# Fitting an antibody to an acidic cupin surface

Carboxylates are costly to bury without partners, whereas aromatic rings and prolines offer nonpolar surface to cover. This site on a cupin from an Acidimicrobiaceae bacterium presented both kinds of chemistry side by side. All structures and binding outcomes here are computational predictions, not experimental measurements.

Target, possibly one domain of the protein: MKVSEKSADGPLVRRIEDSDEENWSNNDGLIVRWWTLLSKDRTPSSGLTAGIAEIPVDAVAPERGHSHDQNEIYFILEGEGTLHTKTGKKHVIKGDAIFLPGGEEHHITNTGLETLKLLYVFDTDSFDDVEYVPPCP

Starting antibody Fv: VH: EVQLQQSGAELVKPGSSVKISCKTSGDNVDRAVINWVKQSHGKSLEWIGNIRTYNGKTRYNQKFKGKATLTVDKSSSTAYIQLNSLTSEDSAVYYCARRPPSPRPLARGTLKYWGQGTTLTVSS VL: DIVMTQSPASLSASVGDTVTITCRASEFGFIAVTWYQQKQGGSPQLLVYATSNLADAVPSRFSGSGSGTQFSLKINRLQPEDFGTYYCQHAFYVYAAFGGGTKLEIK

Predicted complex (target, then binder):
Amino acid sequence: MKVSEKSADGPLVRRIEDSDEENWSNNDGLIVRWWTLLSKDRTPSSGLTAGIAEIPVDAVAPERGHSHDQNEIYFILEGEGTLHTKTGKKHVIKGDAIFLPGGEEHHITNTGLETLKLLYVFDTDSFDDVEYVPPCP
Amino acid sequence: EVQLQQSGAELVKPGSSVKISCKTSGDNVDRAVINWVKQSHGKSLEWIGNIRTYNGKTRYNQKFKGKATLTVDKSSSTAYIQLNSLTSEDSAVYYCARRPPSPRPLARGTLKYWGQGTTLTVSS
Amino acid sequence: DIVMTQSPASLSASVGDTVTITCRASEFGFIAVTWYQQKQGGSPQLLVYATSNLADAVPSRFSGSGSGTQFSLKINRLQPEDFGTYYCQHAFYVYAAFGGGTKLEIK
């Protein structure tokens, strides 16, 4: 009998090609696409969930954002955009790190001339743990 | 395979309380999210709330705060809904349901696995 | 909260017909809908998730579509087993909101 345990003895390297693309599109085109790179339900990892998101130029954005219990980081890899929170807006550019505390209403829009590309990270084992809460009316 | 087995029908008097159980098995029972849904007259569906088996964390539909209390017994993989101060308007079929393992963001509210339902009759 | 307005409330159709059921969300956002079928005496069963994805073993004569606030479920070539009640549900947020249901009856 093979005594085989999990294969988490060393670093895990993931790339976009290792993940299926997920997306949301409407009649006017692509709104957002993303790839989950690290998530305990899909990869031998824990404590952090991470992936890459892309928001095309002129993507239609929701009027209000969402919240969730987990802390989240965005890191802007390419392009520029606007971070929307309940209290205001902030311009964000390549190289910016954004900390979103749990419970913070937020969303990010592409306000630049090229695809907005960002890393997202949640402080939880799995994307399955993340429950999105709608904005208060 | 994911399964949910609910306790049997209840006939109760107004003003009393009732506790309905939902035992779950199959994939990811230790991290299951158990949702509760009320169906009045076999027609309208109302989400009551959910509970995570892992840590007991709950979320409630505001309409049901004070009416319903969700709990879980991790050792038996059994979730419960307690309904208090019962009136005839609480008469309904109550379902427990689970979402698919590892749901995509656009499907997180999707309820894939359903219990058989528990009929509650509050008789005056 | 997001309100899902479903229409029609009831619909009579013959075997072989094509029918469409609609569902409107009260506000725009990260909206995706789930469709359920409930036959008399049974629990709701998942039919379509994330607006347009068929659940396992669901025949291809079912299709879901929509964007923004307008969503629909289309059933081609109705079969006897398709009669029952259909519900839409807002599926993205933690707070599930169901439509009022559409009872599909044989004419």

H: and L: mark the heavy and light chains, each numbered sequentially, and unprefixed residues belong to the target. Each round was built on, and compared with, the best design so far, called the reference.

## CDR-L3 and CDR-L1

In round 1, L:Tyr93→Val/L:Tyr95→Asn ranked worse. In CDR-L3, L:Tyr93 had rested against Tyr132, Val133 and Pro134, and L:Tyr95 against Pro134. The variant could not be placed reliably. Smaller side chains probably covered this nonpolar stretch poorly, although neither mutation was tested alone.

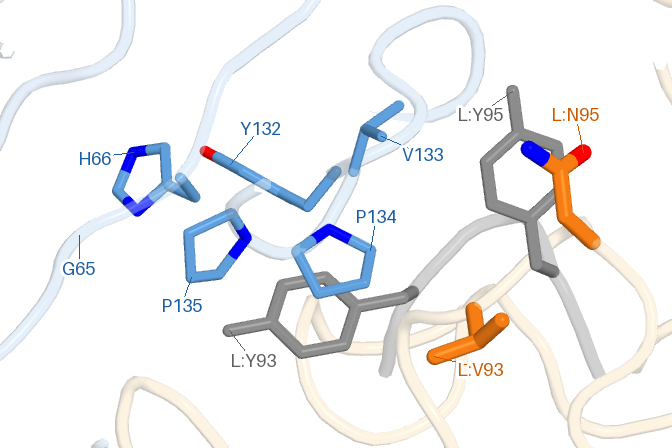
L:Tyr93→Val/L:Tyr95→Asn near Tyr132, Val133 and Pro134, with old side chains gray, new ones orange and target residues blue. Here and below, any dashes link polar atoms that lie close in one sampled model; the text counts only contacts that most of the models share.

Round 2, L:Gly29→Arg, was favored by the calculation and became the reference. The CDR-L1 glycine had only grazed Pro62, whereas arginine lay against Arg64 and Pro135. Nearby, L:Phe28 exchanged Pro62 for Asp28, and L:Gly68 gained a backbone hydrogen bond to Asn27. Since Arg64 is also positive, the benefit probably came from reach rather than charge pairing.

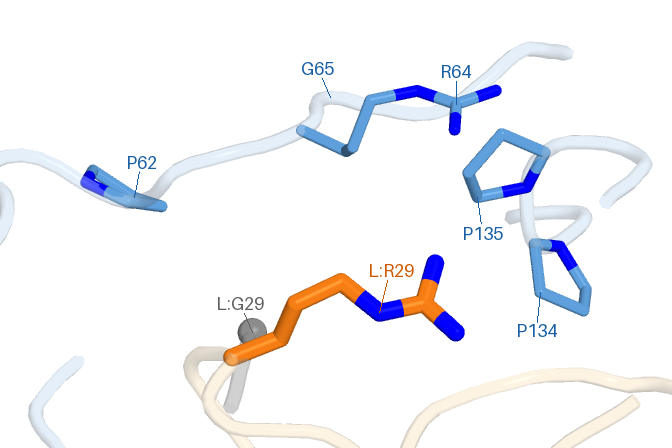
L:Gly29→Arg beside Pro62, Arg64 and Pro135.

L:Arg29→Ile, in round 3, was expected to reduce affinity. Isoleucine made no lasting contact, and the new interactions with Asp28 and Asn27 disappeared, although L:Ser67 now touched Asn27. Like glycine, isoleucine seemed too short to reach Arg64 and Pro135, and arginine stayed.

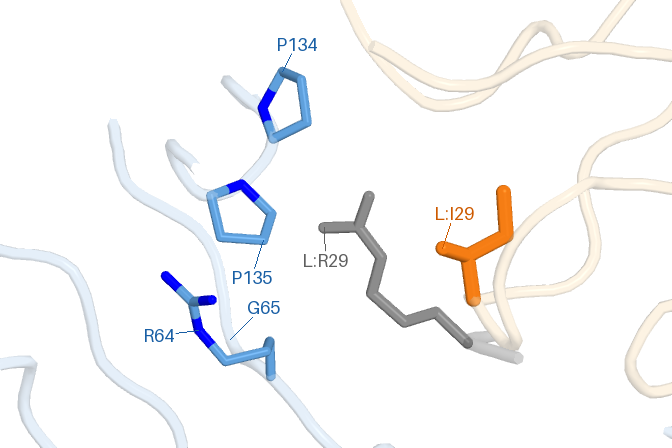
L:Arg29→Ile near Arg64 and Pro135.

## CDR-H3 and the light-chain loops

Round 4 combined H:Arg108→Lys/L:Ser52→Asp and ranked worse. In CDR-H3, lysine preserved the arginine's hydrogen bonds to the backbone of Phe127 and Val130. In CDR-L2, neither serine nor aspartate engaged the target steadily. These contacts did not explain the decline.

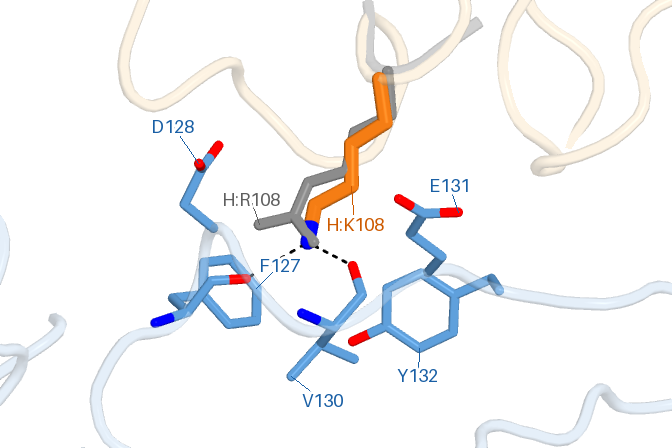
H:Arg108→Lys beside Phe127, Val130 and Tyr132.

The calculation strongly disfavored round 5, L:Phe28→Asn/L:Ile31→Phe/L:Phe92→Ile. L:Phe28 had lain against Asp28 and L:Phe92 against Trp24 and Tyr132, while L:Ile31 had scarcely reached Ser25 and Asn26. No reliable model of the complex resulted. Losing two rings probably cost packing, and the new one may have crowded CDR-L1, but these effects could not be separated.

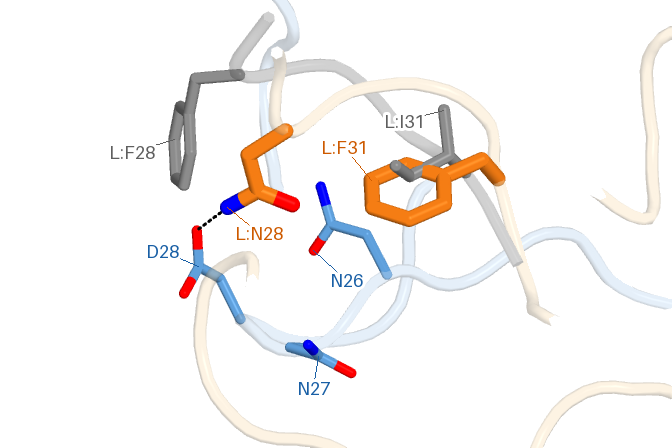
L:Phe28→Asn/L:Ile31→Phe near Asn26, Asn27 and Asp28.

In round 6, H:Pro103→Asp/H:Arg108→Lys/L:Phe30→Tyr ranked far better and became the reference. L:Tyr30 kept the phenylalanine's packing against Trp24 and Pro62, lost that with Ile31, and reached Gly65 and His107, hydrogen bonding to the histidine. H:Lys108 retained its backbone bonds and settled against Val130 and Tyr132. H:Asp103 merely brushed Glu22 and Arg42, as proline had brushed Asp128. L:Phe28 shifted from Asp28 to Ala61 and Pro62. The tyrosine hydroxyl offered a plausible explanation, but the gain belonged to the combination.

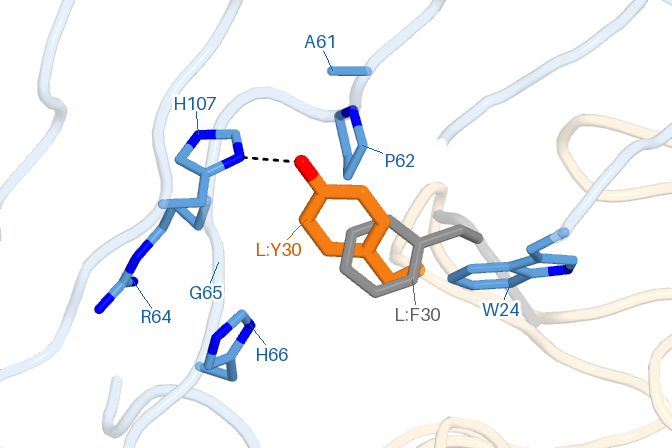
L:Phe30→Tyr among Trp24, Pro62, Gly65 and His107.

Round 7 tested L:Ser52→Asp alone, and affinity was expected to fall sharply. Again neither residue made steady contact, but the bond between L:Tyr30 and His107 was lost. An extra carboxylate may have been repelled by the acidic target or disturbed the neighboring loop. It could also have accounted for round 4.

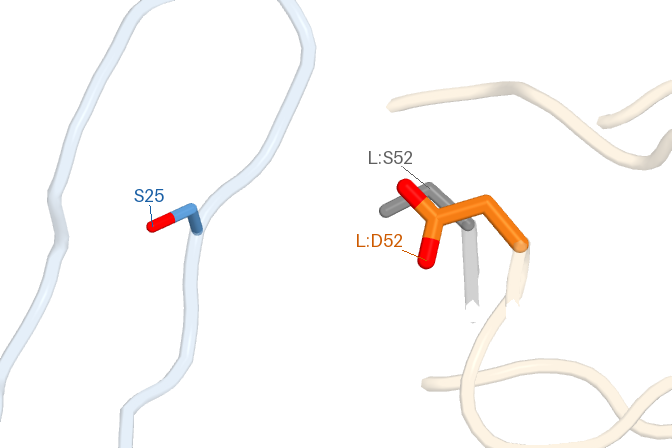
L:Ser52→Asp near Ser25.

## The margins of the interface

With L:Ala96→Thr, round 8 ranked better and supplied the next reference. Neither side chain at this CDR-L3 position touched the target consistently, so contacts gave no explanation. Threonine may have helped support the loop.

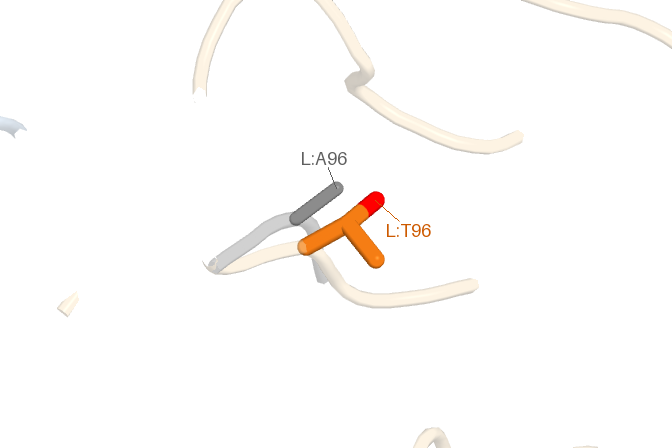
L:Ala96→Thr, with no target residue close enough to be drawn.

H:Pro100→Ile/L:Ser52→Asp, in round 9, was strongly disfavored by the calculation. H:Pro100 had made no stable contact, L:Ser52 had only skimmed Ser25, and the variant's binding mode was uncertain. Removing proline might have loosened CDR-H3, but the aspartate had already ranked far worse alone.

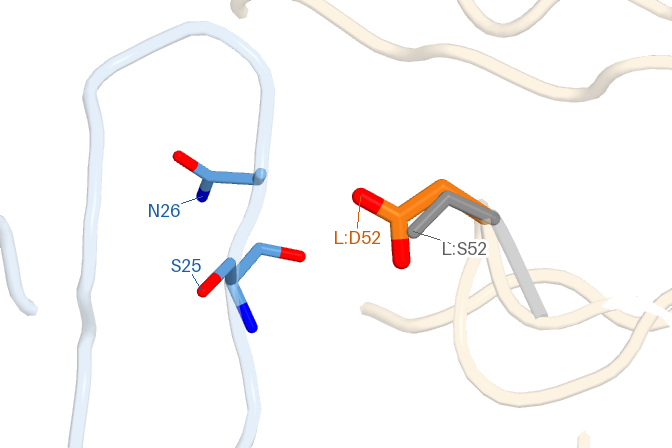
L:Ser52→Asp near Ser25 and Asn26, with the variant laid onto the earlier design's pose.

Round 10, H:Tyr54→Asn/H:Asn55→Thr, was expected to enhance affinity and was carried forward. H:Tyr54 had hydrogen bonded to Asp129, yet neither new CDR-H2 residue held the target. H:Arg52 also lost its packing and backbone bond at Asp129, and H:Ser102 its bond to Asp41. In exchange, H:Arg31 formed salt bridges with Asp41 and Asp128, and H:Asp103 hydrogen bonded to Ser39. The pair apparently let the heavy chain settle into more useful polar pairings.

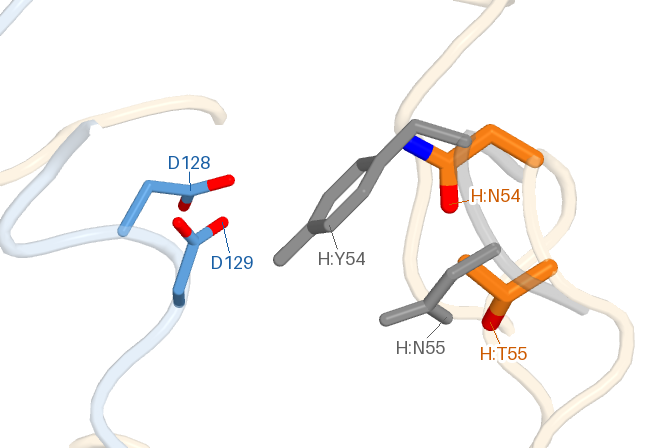
H:Tyr54→Asn/H:Asn55→Thr near Asp128 and Asp129.

## The charged and aromatic contacts

In round 11, H:Arg31→Leu/H:Asp103→Asn/L:Tyr93→Arg ranked far worse. Leucine could not reproduce the salt bridges of H:Arg31. Asparagine removed the charge with which H:Asp103 now paired with Arg42, despite sitting near Asp41. L:Tyr93 had covered Tyr132 through Pro134 and bonded to the Gly65 backbone. With no trustworthy model of the complex, the cost could not be apportioned.

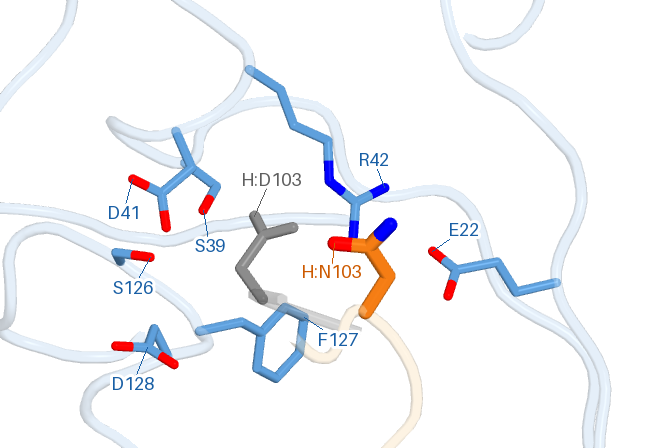
H:Asp103→Asn near Ser39, Asp41 and Arg42, with the variant laid onto the earlier design's pose.

For round 12, H:Lys108→Asp/L:Tyr30→Gln/L:Tyr93→Asp was expected to reduce affinity greatly. No dependable pose emerged. Aspartate could not donate the lysine's hydrogen bond to the Phe127 backbone, and two rings that had covered Trp24 and Tyr132 were gone. Adding carboxylates against an acidic surface probably compounded these losses.

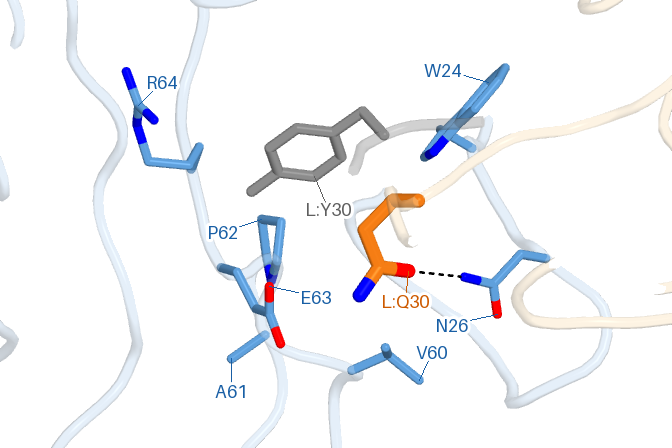
L:Tyr30→Gln near Trp24, Ala61 and Pro62.

Round 13, H:Asp103→Pro/H:Arg104→Thr/L:Tyr30→Ile, was disfavored by the calculation. Proline gave up the links to Ser39 and Arg42 and just grazed Asp128. Threonine lost the arginine's salt bridges to Asp20 and Glu22. Isoleucine still packed against Trp24 and Pro62 but no longer reached His107. The salt bridges of H:Arg31 also vanished, suggesting that nonpolar contact could not make up for the missing polar network.

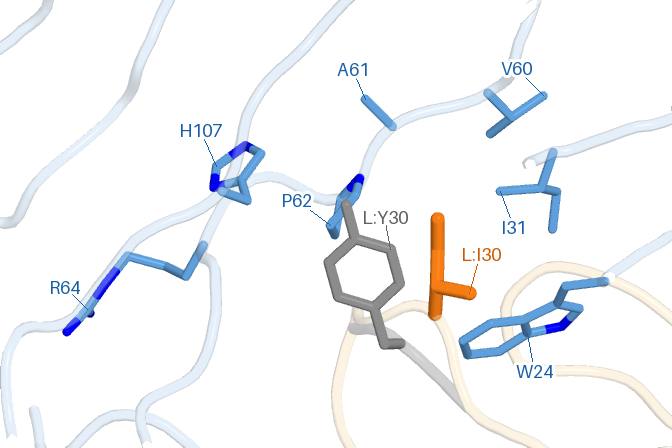
L:Tyr30→Ile among Trp24, Pro62 and His107.

## Around Asp128 and Glu131

In round 14, H:Val33→Phe/H:Ser102→Gly ranked about the same, and the reference was kept. The CDR-H1 phenylalanine leaned on Glu131, which valine had scarcely reached, while glycine, like serine, made only glancing contact. H:Asn50 gained a hydrogen bond to Glu131, H:Arg52 moved from Asp128 to Asp129, and H:Arg31 lost Asp41. Gains and losses appeared to cancel.

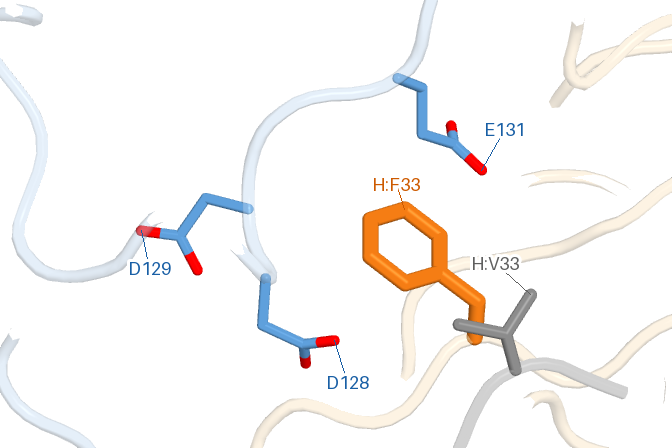
H:Val33→Phe near Asp128, Asp129 and Glu131.

## The whole interface

The best design came from round 10. It ranked far better than the start and had a confidently predicted interface. It carried H:Tyr54→Asn/H:Asn55→Thr/H:Pro103→Asp/H:Arg108→Lys and L:Gly29→Arg/L:Phe30→Tyr/L:Ala96→Thr.

Final sequence: VH: EVQLQQSGAELVKPGSSVKISCKTSGDNVDRAVINWVKQSHGKSLEWIGNIRTNTGKTRYNQKFKGKATLTVDKSSSTAYIQLNSLTSEDSAVYYCARRPPSDRPLAKGTLKYWGQGTTLTVSS VL: DIVMTQSPASLSASVGDTVTITCRASEFRYIAVTWYQQKQGGSPQLLVYATSNLADAVPSRFSGSGSGTQFSLKINRLQPEDFGTYYCQHAFYVYTAFGGGTKLEIK

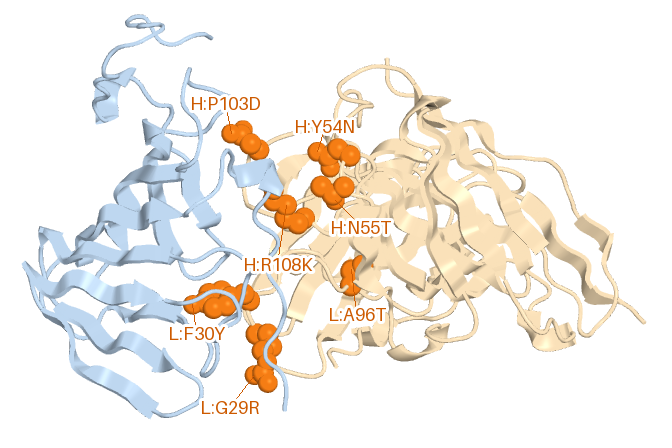
The final complex, with the target pale blue, the binder pale orange and side chains that differ from the start as orange spheres.

The predictions favored a largely positive heavy-chain face. H:Arg31, H:Arg52, H:Lys57, H:Arg59, H:Arg99 and H:Arg104 met the carboxylates of Asp20, Glu22, Asp41, Asp69, Asp128 and Glu131. A hydrogen-bond donor at H:108 addressed the Phe127 backbone, while H:Asp103 was a local exception, an acid with partners in Ser39 and Arg42. H:Pro105 and H:Leu106 supplied nonpolar packing around Trp24, Trp34 and Phe127.

On the light chain, the predictions favored aromatic rings at L:28, L:30, L:92, L:93 and L:95, covering Trp24, Val60 through Pro62, and Tyr132 through Pro134. Tyrosine at L:30 also reached His107, and the L:Val94 backbone bonded to Tyr132. Single mutations supported a long arginine at L:29 and threonine at L:96, whereas evidence for the rings and heavy-chain charges came from combined mutations or modelled contacts alone. The calculations argued against combinations that removed those rings or salt bridges, and against aspartate at L:52, even though that position made no steady contact.